# Reading a nanobody interface on an RTX-related calcium-binding protein

An aspartate in a surface loop stands out at this site, ringed by side chains from the starting nanobody. It belongs to the target, an RTX toxin-related Ca2+-binding protein from Nostoc, possibly represented here by a single domain. All structures and outcomes below are computed, and none has been checked by experiment.

Target sequence: MADITVTPLNNILNGTPDNDLILALNGDDVIIASAGNDIINGGDGQDTVDYSQSGDITVLPTGTVQKSGGAKDQLIRIKKIIGSANAIDTIDASGTDVQLIADLSAEQVNISNIPDFGSLNFRVVNFENVIGGNGNDPLTGNAGVNTRNGGWGDDNLDGRNGNDILMGGLGKDILTGGGGSDIFRYNTALEGDGIINDLNAS

Starting nanobody (VHH): EVQLQASGGGLVQAGGSLRLSCAASRSLSDFLISGWYRQAPGKQRELVASILWSGYTNYPDSVKGRFAISRDNAENTVYLQMNSLKPEDTAVYYCNTLDLTLRRFWGQGTQVTVSS

Folding the sequences together gives this model.
Amino acid sequence: MADITVTPLNNILNGTPDNDLILALNGDDVIIASAGNDIINGGDGQDTVDYSQSGDITVLPTGTVQKSGGAKDQLIRIKKIIGSANAIDTIDASGTDVQLIADLSAEQVNISNIPDFGSLNFRVVNFENVIGGNGNDPLTGNAGVNTRNGGWGDDNLDGRNGNDILMGGLGKDILTGGGGSDIFRYNTALEGDGIINDLNAS
Amino acid sequence: EVQLQASGGGLVQAGGSLRLSCAASRSLSDFLISGWYRQAPGKQRELVASILWSGYTNYPDSVKGRFAISRDNAENTVYLQMNSLKPEDTAVYYCNTLDLTLRRFWGQGTQVTVSS
Repeated sequence: MADITVTPLNNILNGTPDNDLILALNGDDVIIASAGNDIINGGDGQDTVDYSQSGDITVLPTGTVQKSGGAKDQLIRIKKIIGSANAIDTIDASGTDVQLIADLSAEQVNISNIPDFGSLNFRVVNFENVIGGNGNDPLTGNAGVNTRNGGWGDDNLDGRNGNDILMGGLGKDILTGGGGSDIFRYNTALEGDGIINDLNAS
Repeated sequence: EVQLQASGGGLVQAGGSLRLSCAASRSLSDFLISGWYRQAPGKQRELVASILWSGYTNYPDSVKGRFAISRDNAENTVYLQMNSLKPEDTAVYYCNTLDLTLRRFWGQGTQVTVSS
């Protein structure tokens, strides 16, 4: 385990293959993700973790990042997460009741209506998939191939460009495929009360 | 089920400090947000500090700058550092956590008494 602590200036930090504890302190820092189970605290400022070389990742609502080798990082006070353009990177809020508002084309994620807090905004770059929770989740994709699953609640899913898979889940959902060839799925009879705004847009 | 054990209360003179602890029976990574509430006699329970899974904190104006919430994931413990205490801070303090389905779990209260 390596402890990496730096000055309050804007830093670029690299982890090691070991389990790391990274404390970036003040400043707008960039932490380059590494192998191992890392705890990454950006501190004050606008801090970024860069997973562009890490393969597929999944970001959970608890700030856990599951990496393709099975290791897990814990992110603390991170405002921006960079995925890999060559991998499939997912935001997975399934099983939660928070409201997730995601627009991958604008690189924005908002977790709203957090009791005792309010809302949290952060950026995600090069992410392909968003899986919503039980809330009413407005989810908008980017131009790539994306999978969107609204979960529970009344959701508004917009695939934008790309060949997308849109699953409203339970509730009255509005599904917009956008450009490309899109698949609109209903997994159970309970999911069938939605609206598909454009079928077969190309 | 989650068990929360709060401790650290007591009697302190105005201007003094106390540190409250709340030990959880499960990993703090299982919770969306943890916090401290207080309830003075005849008043409603009110939030005094919260800490998100991401480490961001929230405070009402009445304690901002005087109270600091923190957590230690290795010990599964949430702390409240209370500085510059005033008699109006006298209350029973309760820790609580909220899981990802917004289910709230409460600890037993710990009494804080601030004498003038």

Numbering runs sequentially along each chain and follows no antibody scheme. The aspartate is target D116, met by nanobody I33, Y37, L47, S50, N58 and R104. Each variant is made from the best design so far, the incumbent, and compared with it. Mutations are always in the nanobody.

## 1. T101R

T101 in CDR3 only grazes target G95 and D97. What does arginine do here?

Predicted binding is stronger, and this variant becomes the incumbent. R101 lies against target T96 and D97 and forms a salt bridge with D97. Its length and positive charge probably engage a carboxylate that threonine could hardly reach.

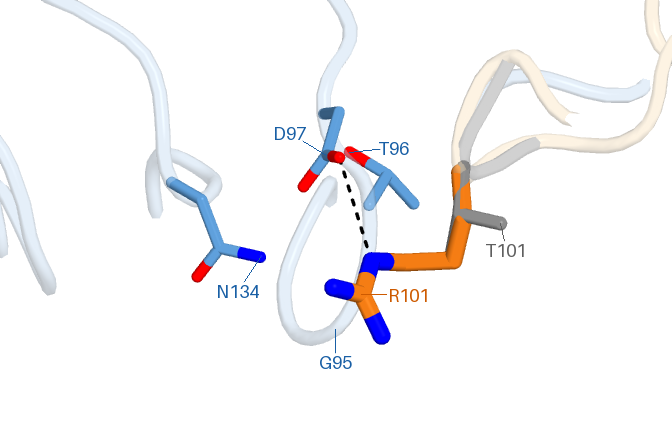
T101R beside target G95, T96, D97 and N134, with the old side chain gray, the new one orange and target residues blue, as in all close-ups. Dashes in these pictures mark polar contacts in a single prediction; a bond that most other predictions lack is treated as absent in the text.

## 2. L102F

L102 in CDR3 rests on target D97. How does an aromatic ring compare?

It weakens predicted binding. F102 reaches target V98 and P115 as well as D97, so the contacts alone do not explain the loss. The rigid ring may fit less comfortably than leucine.

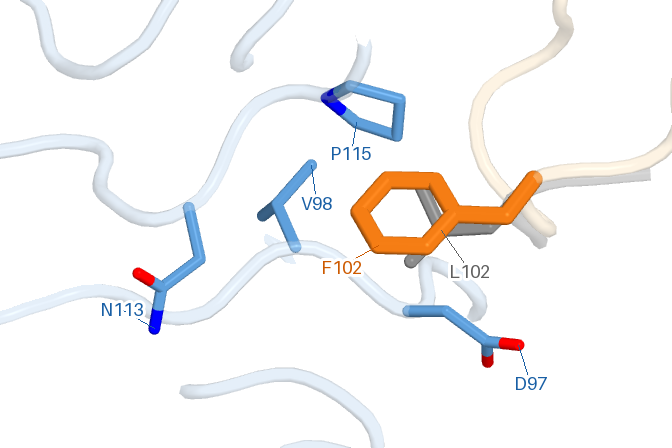
L102F near target D97, V98, N113 and P115.

## 3. L100K

L100 in CDR3 packs against target T62 and T96, and its backbone hydrogen-bonds to that of D97. What follows from a change to lysine?

Predicted binding is weaker. K100 keeps the backbone bond and the T96 contact but loses T62. A branched, nonpolar side chain probably fills this space better, and lysine gains no salt bridge in return.

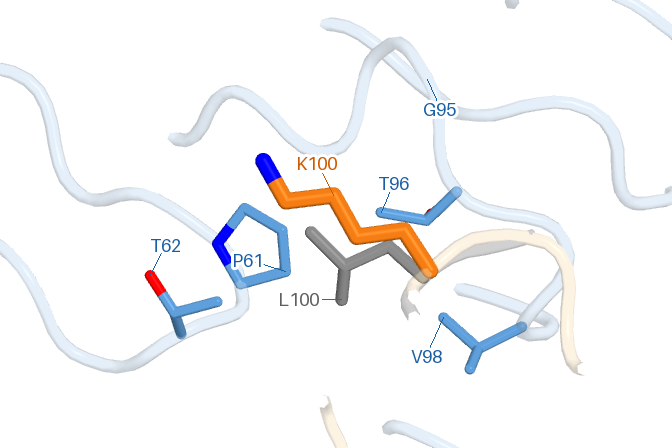
L100K among target P61, T62, G95, T96 and V98.

## 4. S29T

S29 in CDR1 brushes target T62. Does the extra methyl group of threonine matter?

Predicted binding is about the same, so serine stays. T29 skims target T62 and Q74, apparently too lightly to make a difference.

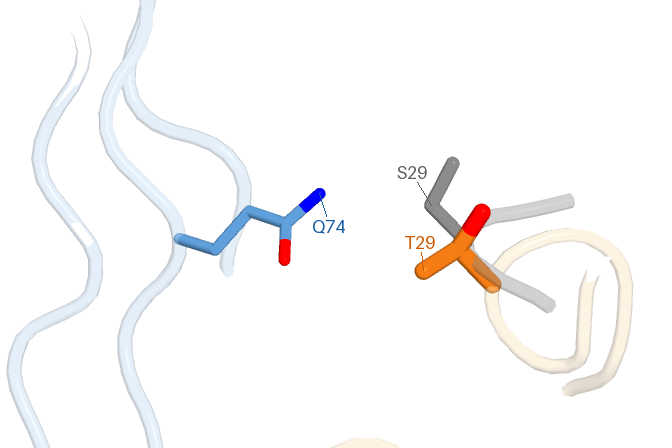
S29T near target Q74.

## 5. L52F

L52 in CDR2 sits against the hydrophobic target residues I114, F117 and L120. What happens with phenylalanine?

Predicted binding is far weaker, and the variant has no reliable modelled pose. With no contacts to inspect, one can only infer that leucine already fills the space and a ring crowds it.

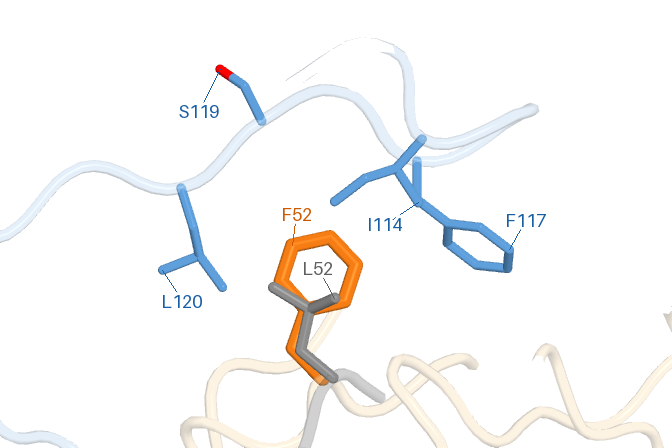
L52F with target I114, F117, S119 and L120.

## 6. R101Y

R101 in CDR3 lies on target T96 and D97, forming a salt bridge with the latter. How does tyrosine fare?

Predicted binding becomes much weaker, and the nanobody cannot be placed with confidence. Tyrosine cannot make the salt bridge, but neither could the original threonine, so the bulky ring may also be hard to accommodate.

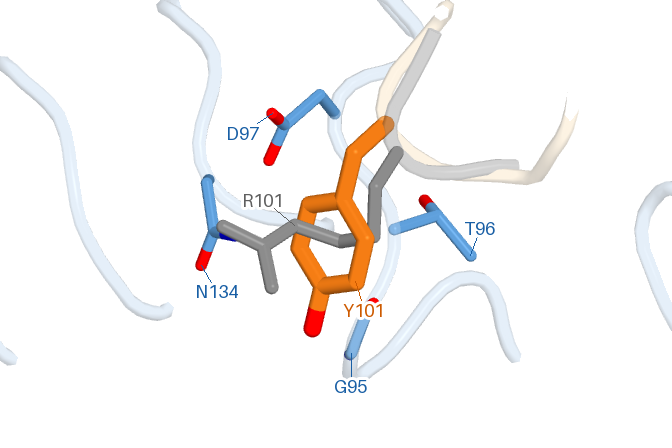
R101Y laid onto the earlier design's pose, near target G95, T96, D97 and N134.

## 7. D30N

D30 in CDR1 makes only glancing contact with target T62. What is the effect of removing its charge with asparagine?

Predicted binding hardly changes, and the incumbent stands. N30 is just as marginal to T62, which suggests that this charge matters little at the edge of the interface.

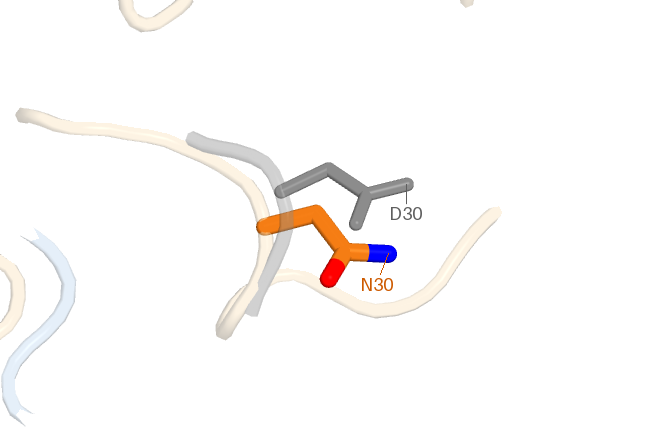
D30N, with no target residue close enough to be drawn.

## 8. L100I

L100 in CDR3 touches target T62 and T96 and shares a backbone hydrogen bond with D97. What does its isomer, isoleucine, do?

The two are about level in predicted binding, and leucine is retained. I100 keeps the backbone bond and packs on target P61, G95 and T96. Nanobody S29 gains a backbone hydrogen bond to target T62, while nanobody W53 loses its hold on P61. These shifts seem to cancel, with either branched, nonpolar side chain serving.

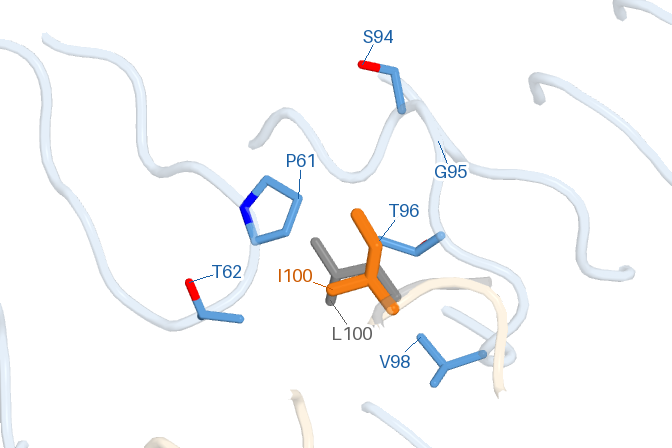
L100I among target P61, T62, S94, G95, T96 and V98.

## 9. S50N

S50 in CDR2 packs against target D116 and hydrogen-bonds to its backbone. How does the larger asparagine compare?

Predicted binding is weaker. N50 keeps the hydrogen bond, but this position and nanobody I33 and L47 all stop packing on D116. Nanobody Y56 also leaves target F117, although S54 picks up target L120. The added bulk probably loosens the fit around the aspartate.

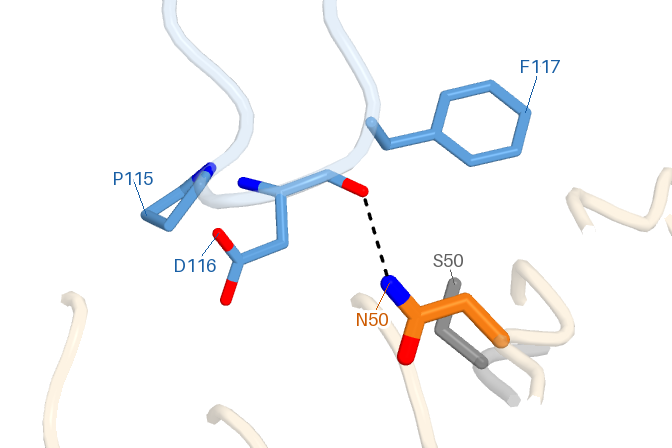
S50N beside target P115, D116 and F117.

## 10. L98E

L98 in CDR3 leans on target P115. What does glutamate bring?

It brings much weaker predicted binding and no trustworthy pose. A plausible cause is the cost of placing a negative charge against a nonpolar proline ring, next to the acidic target D116.

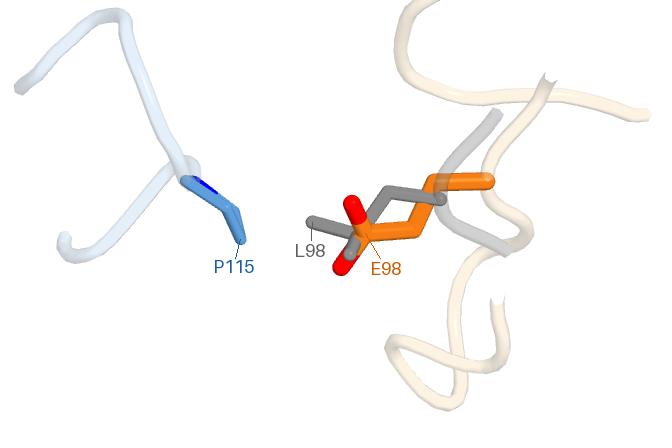
L98E beside target P115.

## 11. L98H

Again L98 is the starting point, resting on target P115. What about histidine?

Predicted binding is essentially unchanged, so leucine remains. H98 still packs on P115, though nanobody L100 loses target T96. A largely neutral ring appears able to cover the proline, which points to charge as the problem with glutamate.

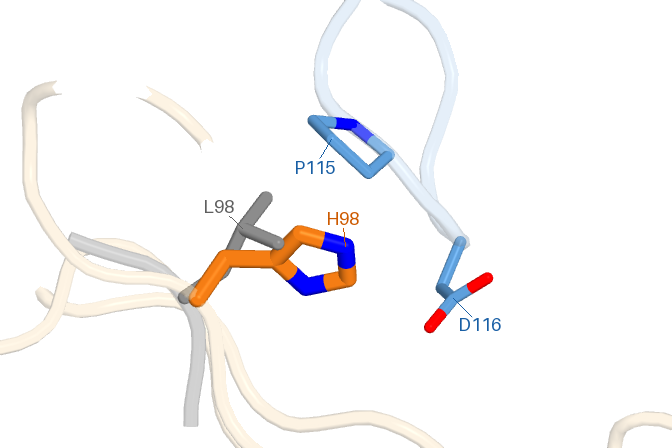
L98H near target P115 and D116.

## 12. W53Q

W53 in CDR2 covers target P61, T62, G63 and L120 and hydrogen-bonds to the P61 backbone. What happens when glutamine takes its place?

Predicted binding is far weaker. Q53 gives up those contacts and merely brushes target K72. Nanobody I33 also loses target D116, and L100 loses target T62. The broad indole ring probably helps seat the whole nanobody.

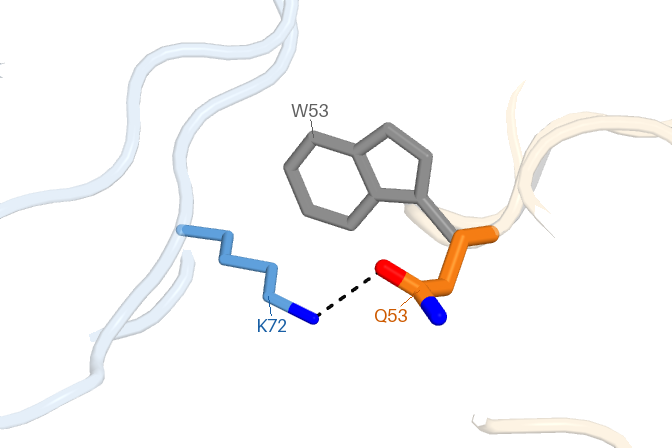
W53Q near target K72, with the old binder laid onto the new pose.

## 13. S54E

S54 in CDR2 makes a backbone-to-backbone hydrogen bond with target R77. How does glutamate do beside this arginine?

Predicted binding weakens sharply. E54 keeps the bond, adds another to the R77 backbone and packs on target R77 and L120, but forms no salt bridge. These contacts do not explain the drop. A larger side chain may fit poorly here, and partly burying a charge could add to the cost.

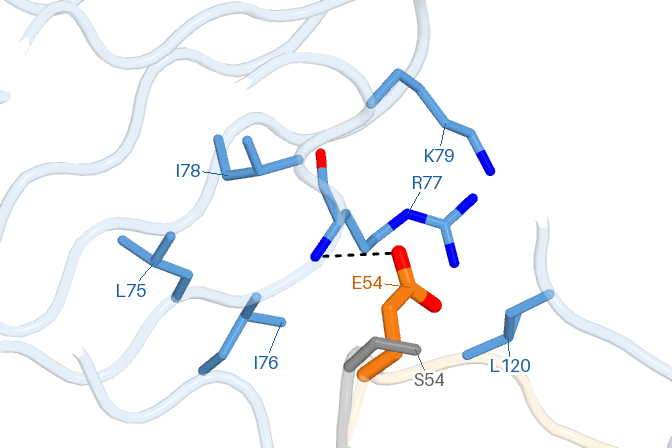
S54E among target L75, I76, R77, I78, K79 and L120.

## 14. N58V

N58 in CDR2 hydrogen-bonds to the backbone of target D116 and packs on F117. What does nonpolar valine do?

Predicted binding is much weaker. V58 still touches F117, but its side chain cannot form hydrogen bonds. Leaving the D116 backbone without this partner is the likely cost.

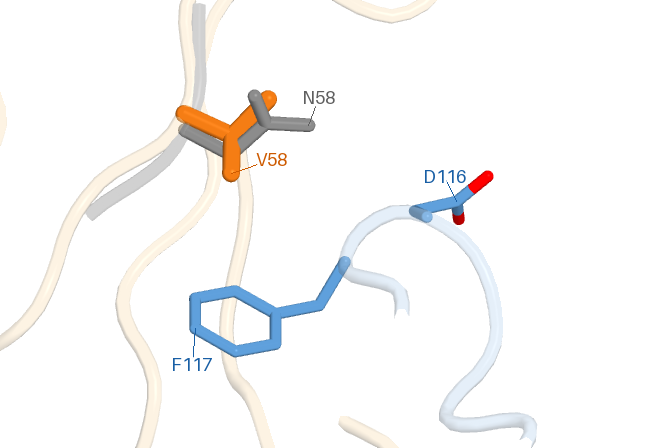
N58V beside target D116 and F117.

## 15. L32F

L32 in CDR1 contacts the hydrophobic target residues V98 and I114. What comes of phenylalanine?

Predicted binding is stronger, and F32 joins R101 in the incumbent. The ring keeps both contacts and extends to target P61. Nanobody W53 lets go of target P61 and G63, while Y56 gains a hydrogen bond to the backbone of target I78. Fuller coverage of a nonpolar patch probably helps, though these neighboring shifts may contribute.

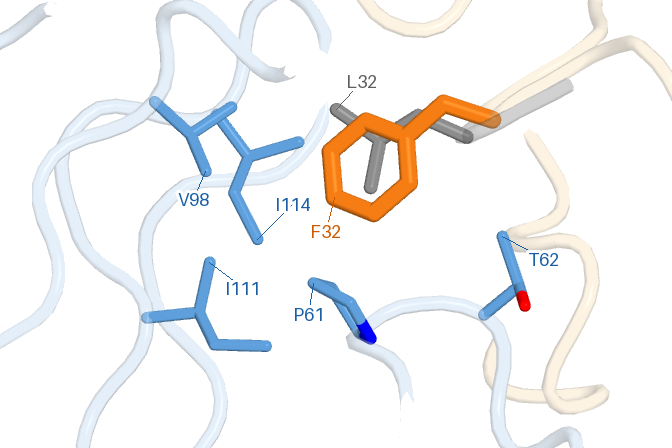
L32F among target P61, T62, V98, I111 and I114.

## 16. Y56W

Y56 in CDR2 lies across target R77, K79, F117 and L120 and now hydrogen-bonds to the I78 backbone. How does tryptophan compare?

It strengthens predicted binding, and W56 is carried forward. The packing partners stay the same, while the I78 bond is lost. The larger ring probably makes up for it by better covering the hydrophobic residues and the aliphatic stems of R77 and K79.

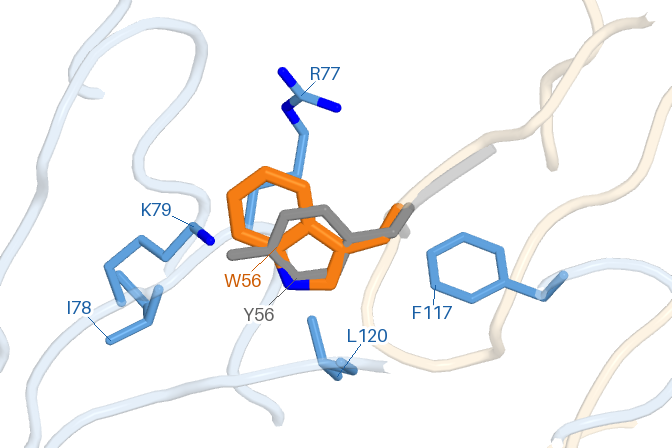
Y56W with target R77, I78, K79, F117 and L120.

## 17. W56V

W56 in CDR2 spans target R77, K79, F117 and L120. What follows from valine, which is also hydrophobic?

Predicted binding is far weaker, and no dependable pose emerges. Valine is presumably too short to bridge a surface that both tyrosine and tryptophan can cover.

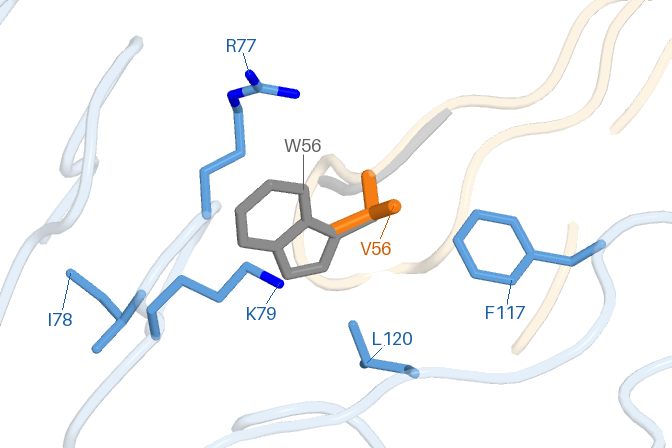
W56V laid onto the earlier design's pose, near target R77, I78, K79, F117 and L120.

## 18. S54Y

S54 in CDR2 meets target R77 through a hydrogen bond between their backbones. What does tyrosine do here?

Predicted binding is weaker. Y54 keeps that bond, hydrogen-bonds to the backbone of target P61 and packs on P61, T62, G63, I111, L120 and F122. Nanobody W53 gains a bond to the T62 backbone, but F32 loses P61. As with glutamate, added contacts bring no benefit, suggesting that a large residue here disturbs the fit.

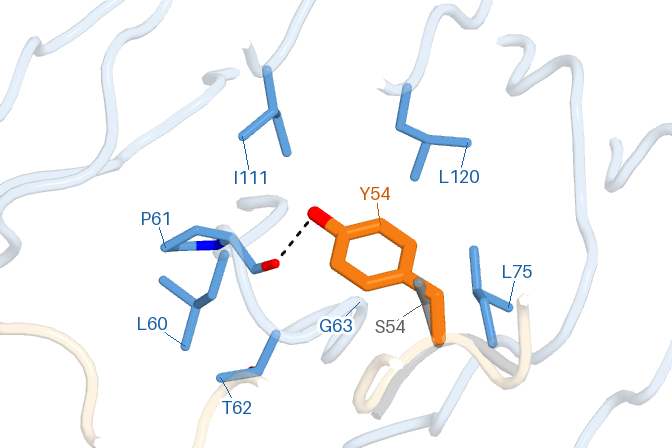
S54Y among target L60, P61, T62, G63, L75, I111 and L120.

## The resulting design

The best design is L32F+Y56W+T101R. Its predicted binding is far stronger than that of the starting nanobody, and its interface is modelled with confidence.

Final sequence: EVQLQASGGGLVQAGGSLRLSCAASRSLSDFFISGWYRQAPGKQRELVASILWSGWTNYPDSVKGRFAISRDNAENTVYLQMNSLKPEDTAVYYCNTLDLRLRRFWGQGTQVTVSS

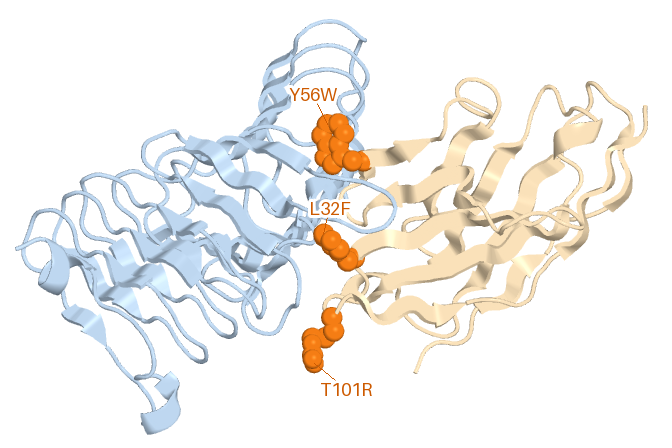
The final complex, with the target pale blue, the nanobody pale orange and the side chains that differ from the start as orange spheres.

## What this target wants from a binder

Around target D116, the predictions favor a close polar fit, with nanobody S50 and N58 hydrogen-bonding to its backbone. Nanobody Y37 adds a hydrogen bond, R104 a salt bridge, and I33 and L47 packing, although these were never varied. At target D97, the predictions favor arginine at nanobody position 101, beside a branched, nonpolar residue at 100.

Elsewhere they favor large aromatics at particular nanobody positions: F32 on target P61, V98 and I114; W53 on T62, with a hydrogen bond to Q74; and W56 across R77, K79, F117 and L120. Nanobody positions 52 and 102 do better with leucine, 54 with small serine, and 98 with leucine or histidine. Conservative changes at 29 and 30 matter little.

The predictions argue against extra bulk at nanobody 50, 52, 54 and 102, negative charge at 54 or 98, lysine at 100 and tyrosine at 101. They also disfavor shrinking the aromatics at 53 and 56 or giving up the hydrogen bond at 58.